Recognition of acyl-coenzyme A thioesterase 13 by a minibinder

An arginine, set between a glutamate and a glycine, marks a loop on the surface of acyl-coenzyme A thioesterase 13. Beside it lie helices that present leucine and isoleucine side chains. This site is the target of a helical minibinder of 79 residues.

Target sequence: MEPVRPRTRREERNSDSVLPSPSRSRPGAGERSTMSRVPKNLQELMKAITGVRGFDRVVEKVTLFSAVPGKVICEMKVEEEHTNKMGTLHGGLIATLVDSISTVALLLSERGAPGVSVDMNITYMSPAKMGEDILITAHILKQGKTLAFTSVDLTNKVTGKLIAQGRHTKHLGN

Starting binder: MTVQELLDELEELVDKLDMNEIYLYILEYSGGPAGEVARKLNRFIVDFLMENDGEKEEVLKKLRKAFRKEIKRLREENS

Here is the predicted structure of the unmutated complex.
Amino acid sequence: MEPVRPRTRREERNSDSVLPSPSRSRPGAGERSTMSRVPKNLQELMKAITGVRGFDRVVEKVTLFSAVPGKVICEMKVEEEHTNKMGTLHGGLIATLVDSISTVALLLSERGAPGVSVDMNITYMSPAKMGEDILITAHILKQGKTLAFTSVDLTNKVTGKLIAQGRHTKHLGN
Amino acid sequence: MTVQELLDELEELVDKLDMNEIYLYILEYSGGPAGEVARKLNRFIVDFLMENDGEKEEVLKKLRKAFRKEIKRLREENS
């Protein structure tokens, strides 16, 4: 095929074929200054709290990629152990991710309270197949004194396609 | 459990448990009568680990030392 050569910036003809995160630092490395990368020791703490009470080996392979106030982004590659017999990401694991990652978002929030689940709703929209990388993005939609309202989106990392979307309401205690 | 009782327990536990275990212990009281102080202590741990990257043993040793100081500070603030 014909070479697509864009040349947009300076020196960049190649740039377009550059992956979405050439800089991971991200493109241009910090031009948006992600705050961003969660240190490994904090990742281990979060995994110990959310994934290990009963040792859920399945969330062990989640990487806590980024956290800012009110938002947490995790990444996971879909492997055989995560799938049903049809080779797609298991709906039960999706629910576990919604629960665990929304809790991480609350633990990393200013109040830091994990709460107790009141309601969790998940809409499954499209499959994620073995070998695909997914992003799991949790938001705190609102955190009052008694209740926290969160959302969790699972998306294909490459295409951005929405795999599932959860809402999780938690009671924060006194 | 009162604020003072929580701080007394933590002062004893800080030399006996690893920091993950201390975090989990404090979480059990985050919704109770000492909840505000409990959440402040757990937030201290999170903030420290967010701001201090490095080799695990070294970071955790520094965290434990800083945590002892924070317990003392909160004891004075609440006395």

All structures and changes in binding are computed, not measured, and reflect how a predictive model rates each variant's interface. Each mutant is compared with the template, the best design so far. Substituted residues always belong to the binder, and the partners they touch belong to the target.

1. Leu24, which rests against target Ile49, changes to Ile, and Ala38, with no steady partner, to Leu. The mutant is more likely to bind, by the model, and becomes the template. Neither new side chain holds a steady contact, but the binder shifts. Its Tyr23 reaches target Leu107, and its Arg39 and Asn42 hydrogen-bond to the backbone of Arg111 and Leu107 respectively, while some packing elsewhere is lost. The benefit seems indirect.

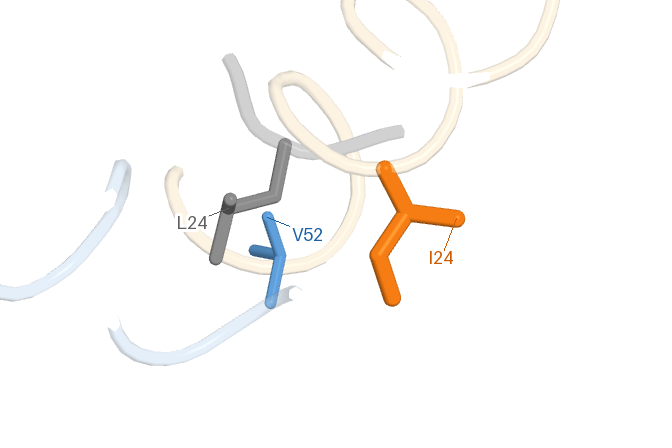
Leu24 to Ile near target Val52, with the old binder laid onto the new pose; in close-ups the old side chain is gray, the new one orange and target residues blue. These views use one predicted model apiece and draw its polar contacts as dashes; only those that persist from model to model count as bonds in the text.

2. The substitutions are Met19 to Phe, Ile26 to Ala, Asn42 to Met and Leu74 to Phe. Met19 grazes Leu45 and Ala48, Ile26 grazes Leu107 and Pro114, and Leu74 has no steady partner. Asn42 hydrogen-bonds to the backbone of Leu107 and Gly112. A large loss is predicted, with no reliable placement of the binder. Methionine cannot reproduce an amide's hydrogen bonds, which is one possible cause.

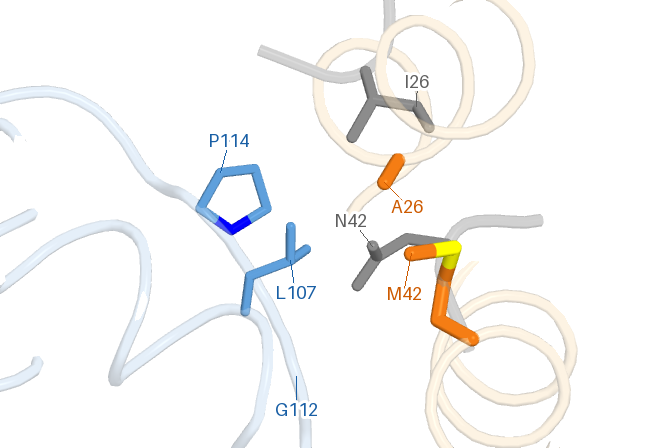
Asn42 to Met and Ile26 to Ala, with target Leu107, Gly112 and Pro114.

3. Asn42 to Trp accompanies Val46 to Tyr, Leu49 to Lys and Asp53 to Tyr. Val46 meets Leu108, Leu49 lies on Asn41 and Leu45, and Asp53 touches Pro39 and bonds to the backbone of Lys40. This mutant is expected to be a much weaker binder, and its position is uncertain. Large rings may crowd the interface, and lysine brings charge to a nonpolar contact.

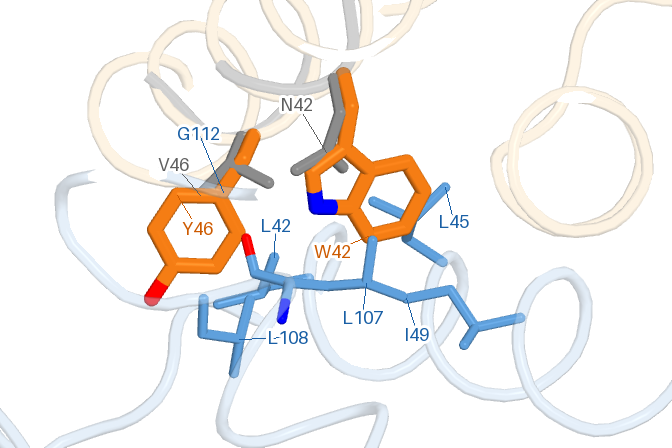
Asn42 to Trp and Val46 to Tyr, overlaid on the template pose near target Leu42, Leu107, Leu108 and Gly112.

4. Leu27 to Arg, Asn42 to Ser, Arg43 to Pro and Asn52 to Gln come together. Leu27 touches Pro114, Arg43 lies along the loop from Glu110 to Gly112, and Asn52 brushes Asn41. The set is predicted to be severely damaging, and no dependable complex emerges. Proline may disrupt the helix, and serine may be too short to replace the bonds of binder Asn42.

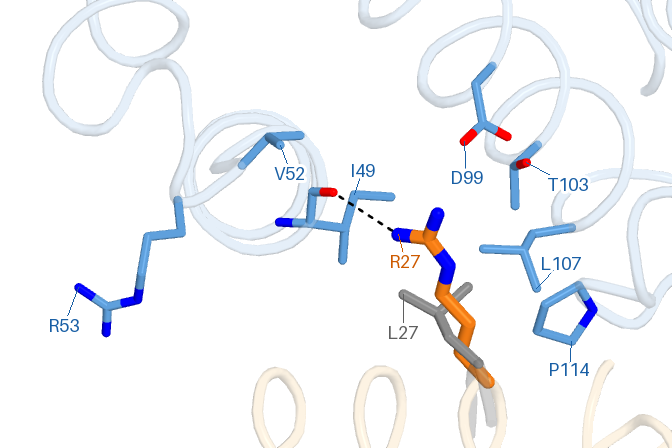
Leu27 to Arg, with target Ile49, Val52, Arg53, Leu107 and Pro114.

5. This mutant combines Asn20 to Ser, Ile24 to Val, Arg43 to Val and Asp53 to Ser. Asn20 sits against Ala48 and Ile24 has no steady partner, while Arg43 and Asp53 bond to the backbone of Glu110 and Lys40 respectively. The result is a predicted gain, and all four substitutions enter the template. Val24 now packs against Val52, whereas the other new residues only skim the target. The nonpolar contact may help, as may removing a positive charge beside target Arg111, but neither is tested alone.

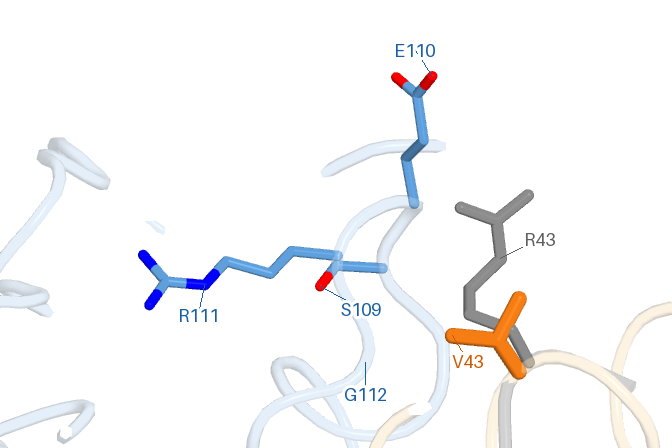
Arg43 to Val, beside target Ser109, Glu110, Arg111 and Gly112.

6. Glu36, without a steady partner, changes to Phe, and Arg39 to Ser. Arg39 touches Ala113 and bonds to the backbone of Arg111, close to that residue's like charge. By the model, the mutant is less likely to bind. Ser39 keeps the Ala113 contact but not the hydrogen bond, and Phe36 finds no partner. The bond may be worth more than the repulsion costs.

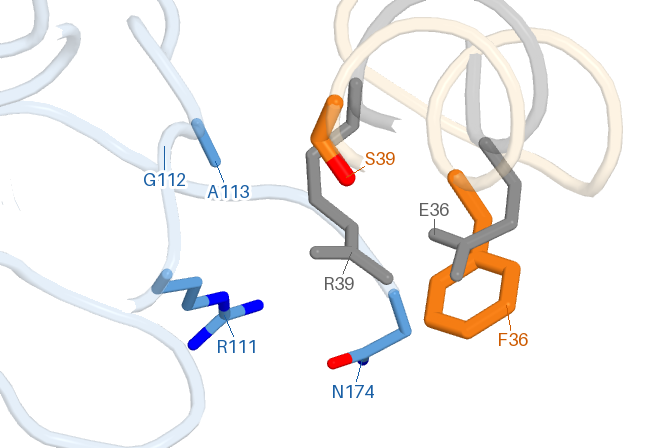
Arg39 to Ser and Glu36 to Phe, with target Arg111, Gly112, Ala113 and Asn174.

7. Ile26 to Ser alters a light contact with Leu107 and Pro114, and Leu49 to Met alters the packing on Asn41 and Leu45. Predicted binding falls sharply, leaving the pose unresolved. Ile26 touches the target so lightly that its contacts explain little; it may instead support the binder's own fold. Flexible methionine could also contribute.

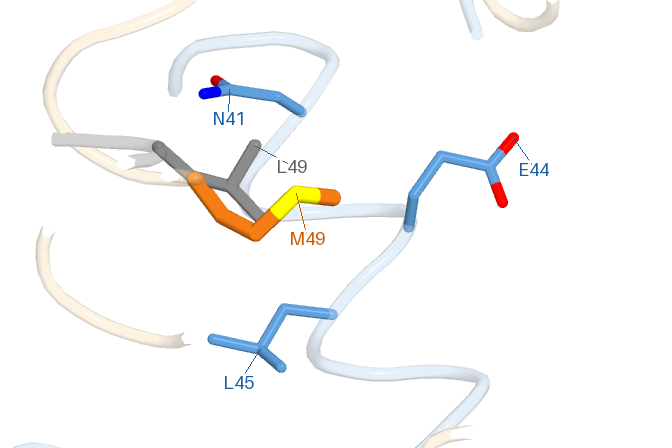
Leu49 to Met, with target Asn41, Glu44 and Leu45.

8. Ser20 to Pro and Asn42 to Leu join Ser53 to Asp and Glu70 to Arg. Ser20 skims Ala48 and Val52, Ser53 skims Asn41, Asn42 retains its backbone bonds, and Glu70 has no steady contact. The model finds binding far less likely and cannot settle on an arrangement. Leucine approximates asparagine in size but lacks its polar groups, and proline may disturb the second helix.

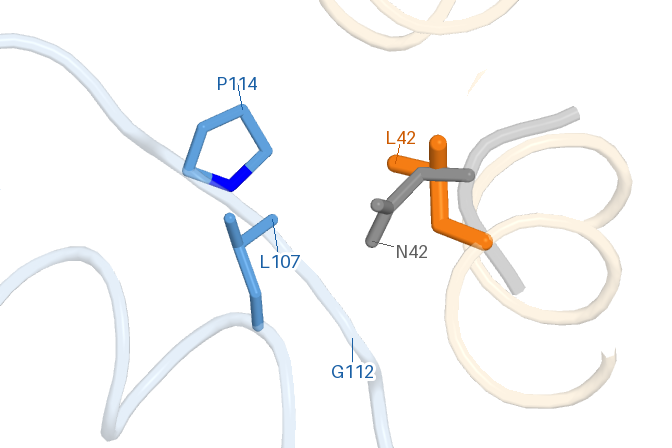
Asn42 to Leu, with target Leu107, Gly112 and Pro114.

9. Ser30, lightly touching Gly115, Val116, His171 and Leu172, changes to Ala, while Leu49, on Asn41 and Leu45, changes to Thr. A much weaker binder is expected, with no trustworthy pose. Threonine probably covers target Leu45 poorly, although the missing serine hydroxyl may also matter.

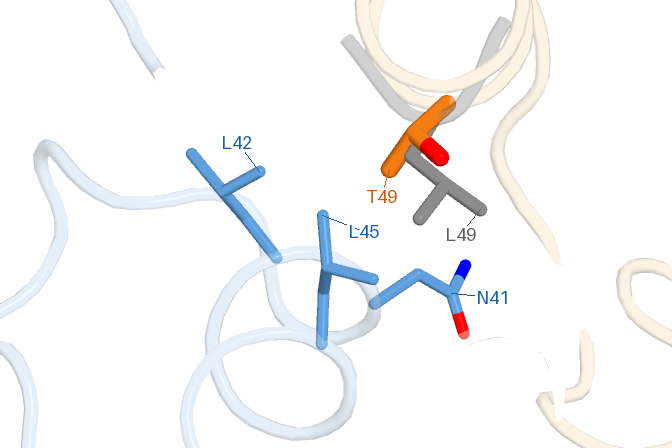
Leu49 to Thr, overlaid on the template pose with target Asn41, Leu42 and Leu45.

10. In a binder loop, Gly31 to Thr replaces a residue with no steady contact, and Gly32 to His one that brushes Asn174. The pair is predicted to be tolerated, without advantage, so the template stays. Thr31 meets Val116 and Gly173, and His32 has no steady partner. Binder Ser30 gains a bond to the backbone of Gly115, while binder Asn42 loses its packing on Leu107. These changes may offset one another.

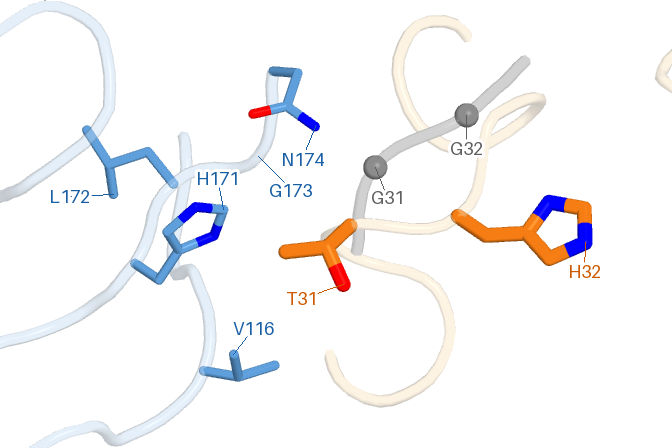
Gly31 to Thr and Gly32 to His, with target Val116 and the stretch from His171 to Asn174.

11. Ser20 to Leu and Ile26 to Val alter glancing contacts, while Ile45 to Phe and Met50 to Gln alter residues resting on Leu45 and Leu42 respectively. The predicted loss is large, and the binder has no well-defined position. Added bulk or polarity may spoil the fit against these leucines.

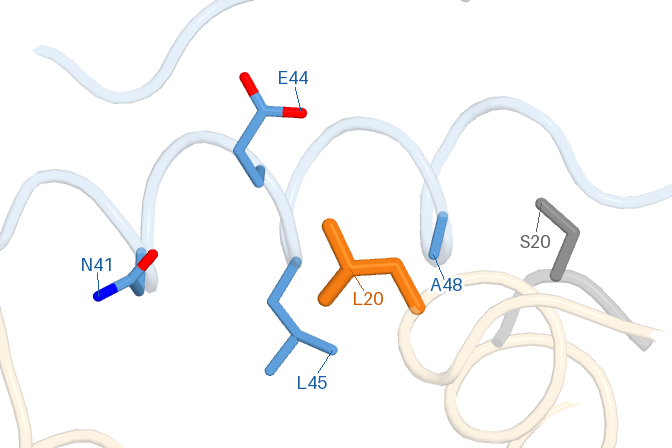
Ser20 to Leu, overlaid on the template pose with target Asn41, Glu44, Leu45 and Ala48.

12. Ile26 to Gly is paired with Asn42 to Tyr; both original residues adjoin Leu107, and Asn42 also bonds to Gly112. The combination is predicted to be highly damaging, with no credible docking. Glycine tends to destabilize helices, and tyrosine is probably too long to make the same backbone bonds.

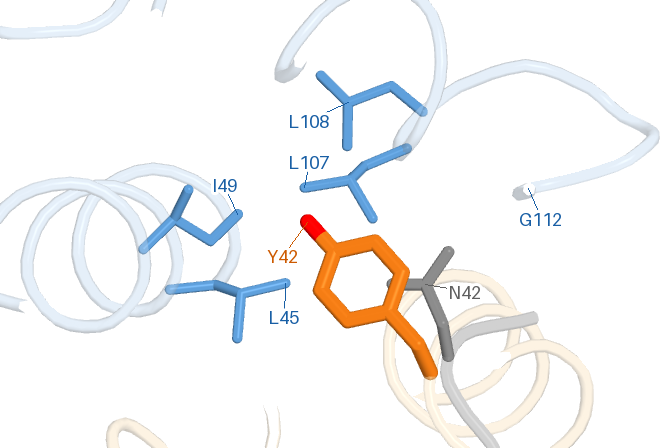
Asn42 to Tyr, overlaid on the template pose near target Leu107, Leu108 and Gly112.

13. Leu49, on Asn41 and Leu45, changes to Phe, and Lys56, in a salt bridge with Glu44, changes to Asn. Predicted binding is essentially unchanged, and the template is retained. Phe49 keeps the same partners, while Asn56 has none. A large hydrophobic ring apparently fits here, and the salt bridge is either dispensable or compensated by that ring.

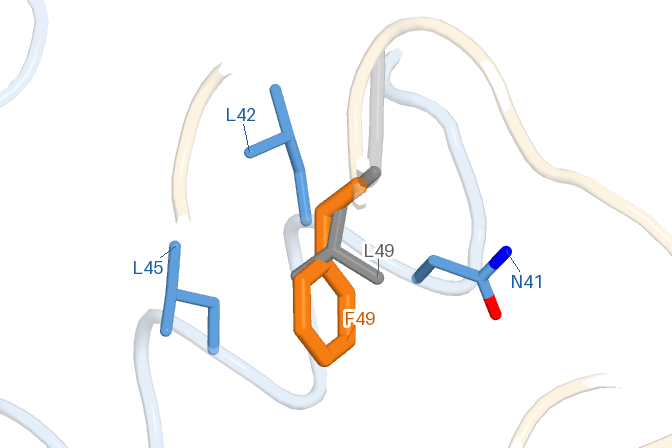
Leu49 to Phe, with target Asn41, Leu42 and Leu45.

14. Val24 to Leu and Val43 to Arg restore starting residues, alongside Ser30 to His and Asn42 to Met. Val24 contacts Val52, Val43 and Ser30 only graze the target, and Asn42 bonds to its backbone. The mutant is far less likely to bind, by the model, and its orientation is uncertain. Loss of the amide is again a plausible cause, though never an isolated one.

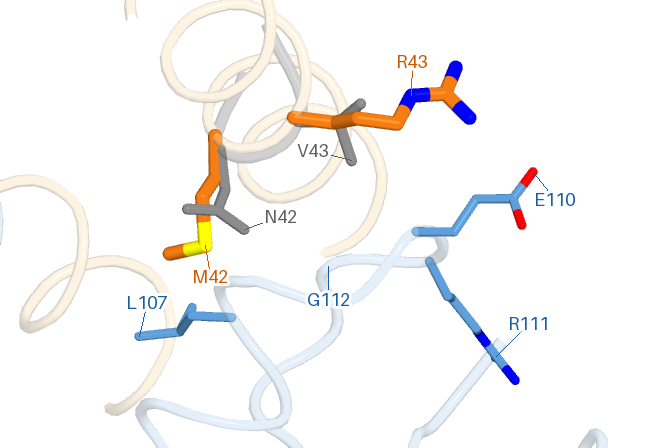
Asn42 to Met and Val43 to Arg, overlaid on the template pose with target Leu107, Glu110, Arg111 and Gly112.

15. The substitutions are Met19 to Gln, Ser20 to Asn, Glu28 to Lys and Ser30 to His. Met19 and Ser20 lie lightly against the target around Ala48, Ser30 brushes Val116 and its surroundings, and Glu28 has no steady partner. A steep predicted loss follows, without a reliable complex. Such slight contacts do not explain it, and earlier templates accommodate Asn20.

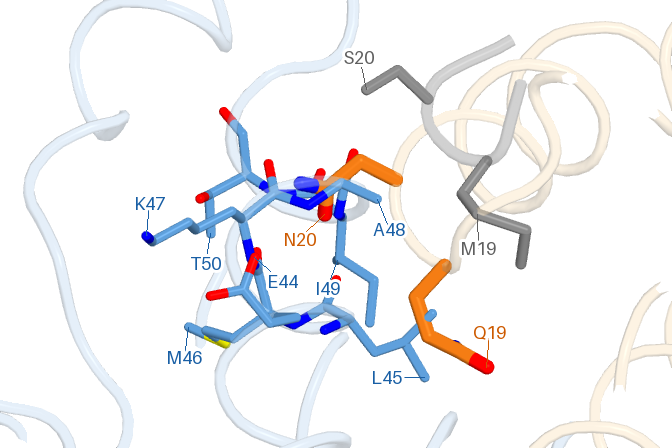
Ser20 to Asn and Met19 to Gln, overlaid on the template pose along target Glu44 to Thr50.

16. Ser20 to His and Ser30 to Leu replace lightly engaged serines, Leu27 to Asp replaces a residue resting on Val52, and Val59 to Ile one resting on Asn41. The model expects a far weaker binder and cannot place it with assurance. Like arginine earlier, aspartate puts a charge at position 27, where the neighbors appear to suit a nonpolar side chain.

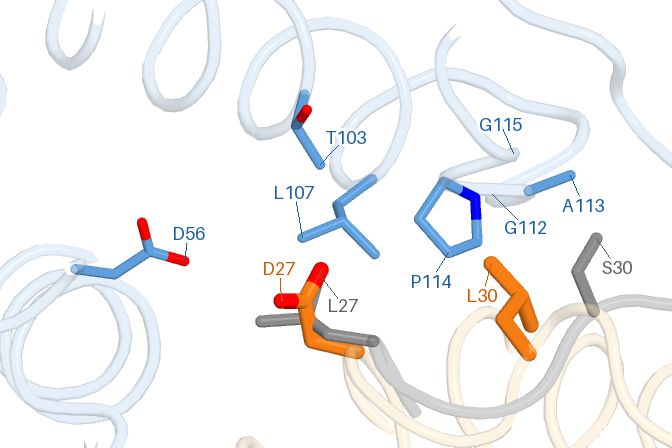
Leu27 to Asp and Ser30 to Leu, overlaid on the template pose near target Thr103, Leu107, Pro114 and Gly115.

The best design is mutant 5, which differs from the start by Ser20, Val24, Leu38, Val43 and Ser53. It is predicted to be a much stronger binder, with a confidently modelled interface.

Final binder: MTVQELLDELEELVDKLDMSEIYVYILEYSGGPAGEVLRKLNVFIVDFLMENSGEKEEVLKKLRKAFRKEIKRLREENS

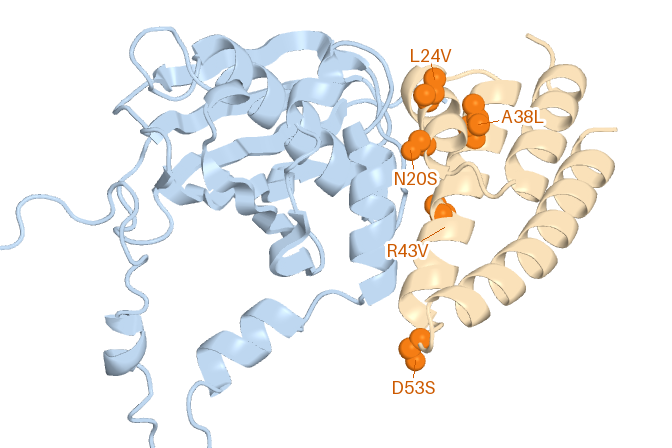
The final complex, with the target pale blue, the binder pale orange and side chains that differ from the start as orange spheres.

The predictions favor hydrophobic cover of the target's helices. Binder Tyr23 spans Leu45, Ile49 and Leu107, Val24 and Leu27 meet Val52, Ile45 and Leu49 meet Leu45, Val46 meets Leu108, and Met50 meets Leu42. Position 49 accepts leucine or phenylalanine, whereas mutants with lysine, methionine or threonine there fare poorly.

At the target's arginine loop, the model favors hydrogen bonds to the backbone, supplied by binder Asn42 and Arg39. Every mutant that replaces Asn42 suffers a large predicted loss. At the margins, binder Glu21 pairs with Arg53 and Lys56 with Glu44, though the latter pair appears replaceable.

The predictions also argue against shrinking binder Ile26, replacing Ser30, placing charge at position 27 or putting proline in the helices. Because each of these changes comes with other substitutions, they are cautions rather than separately established effects.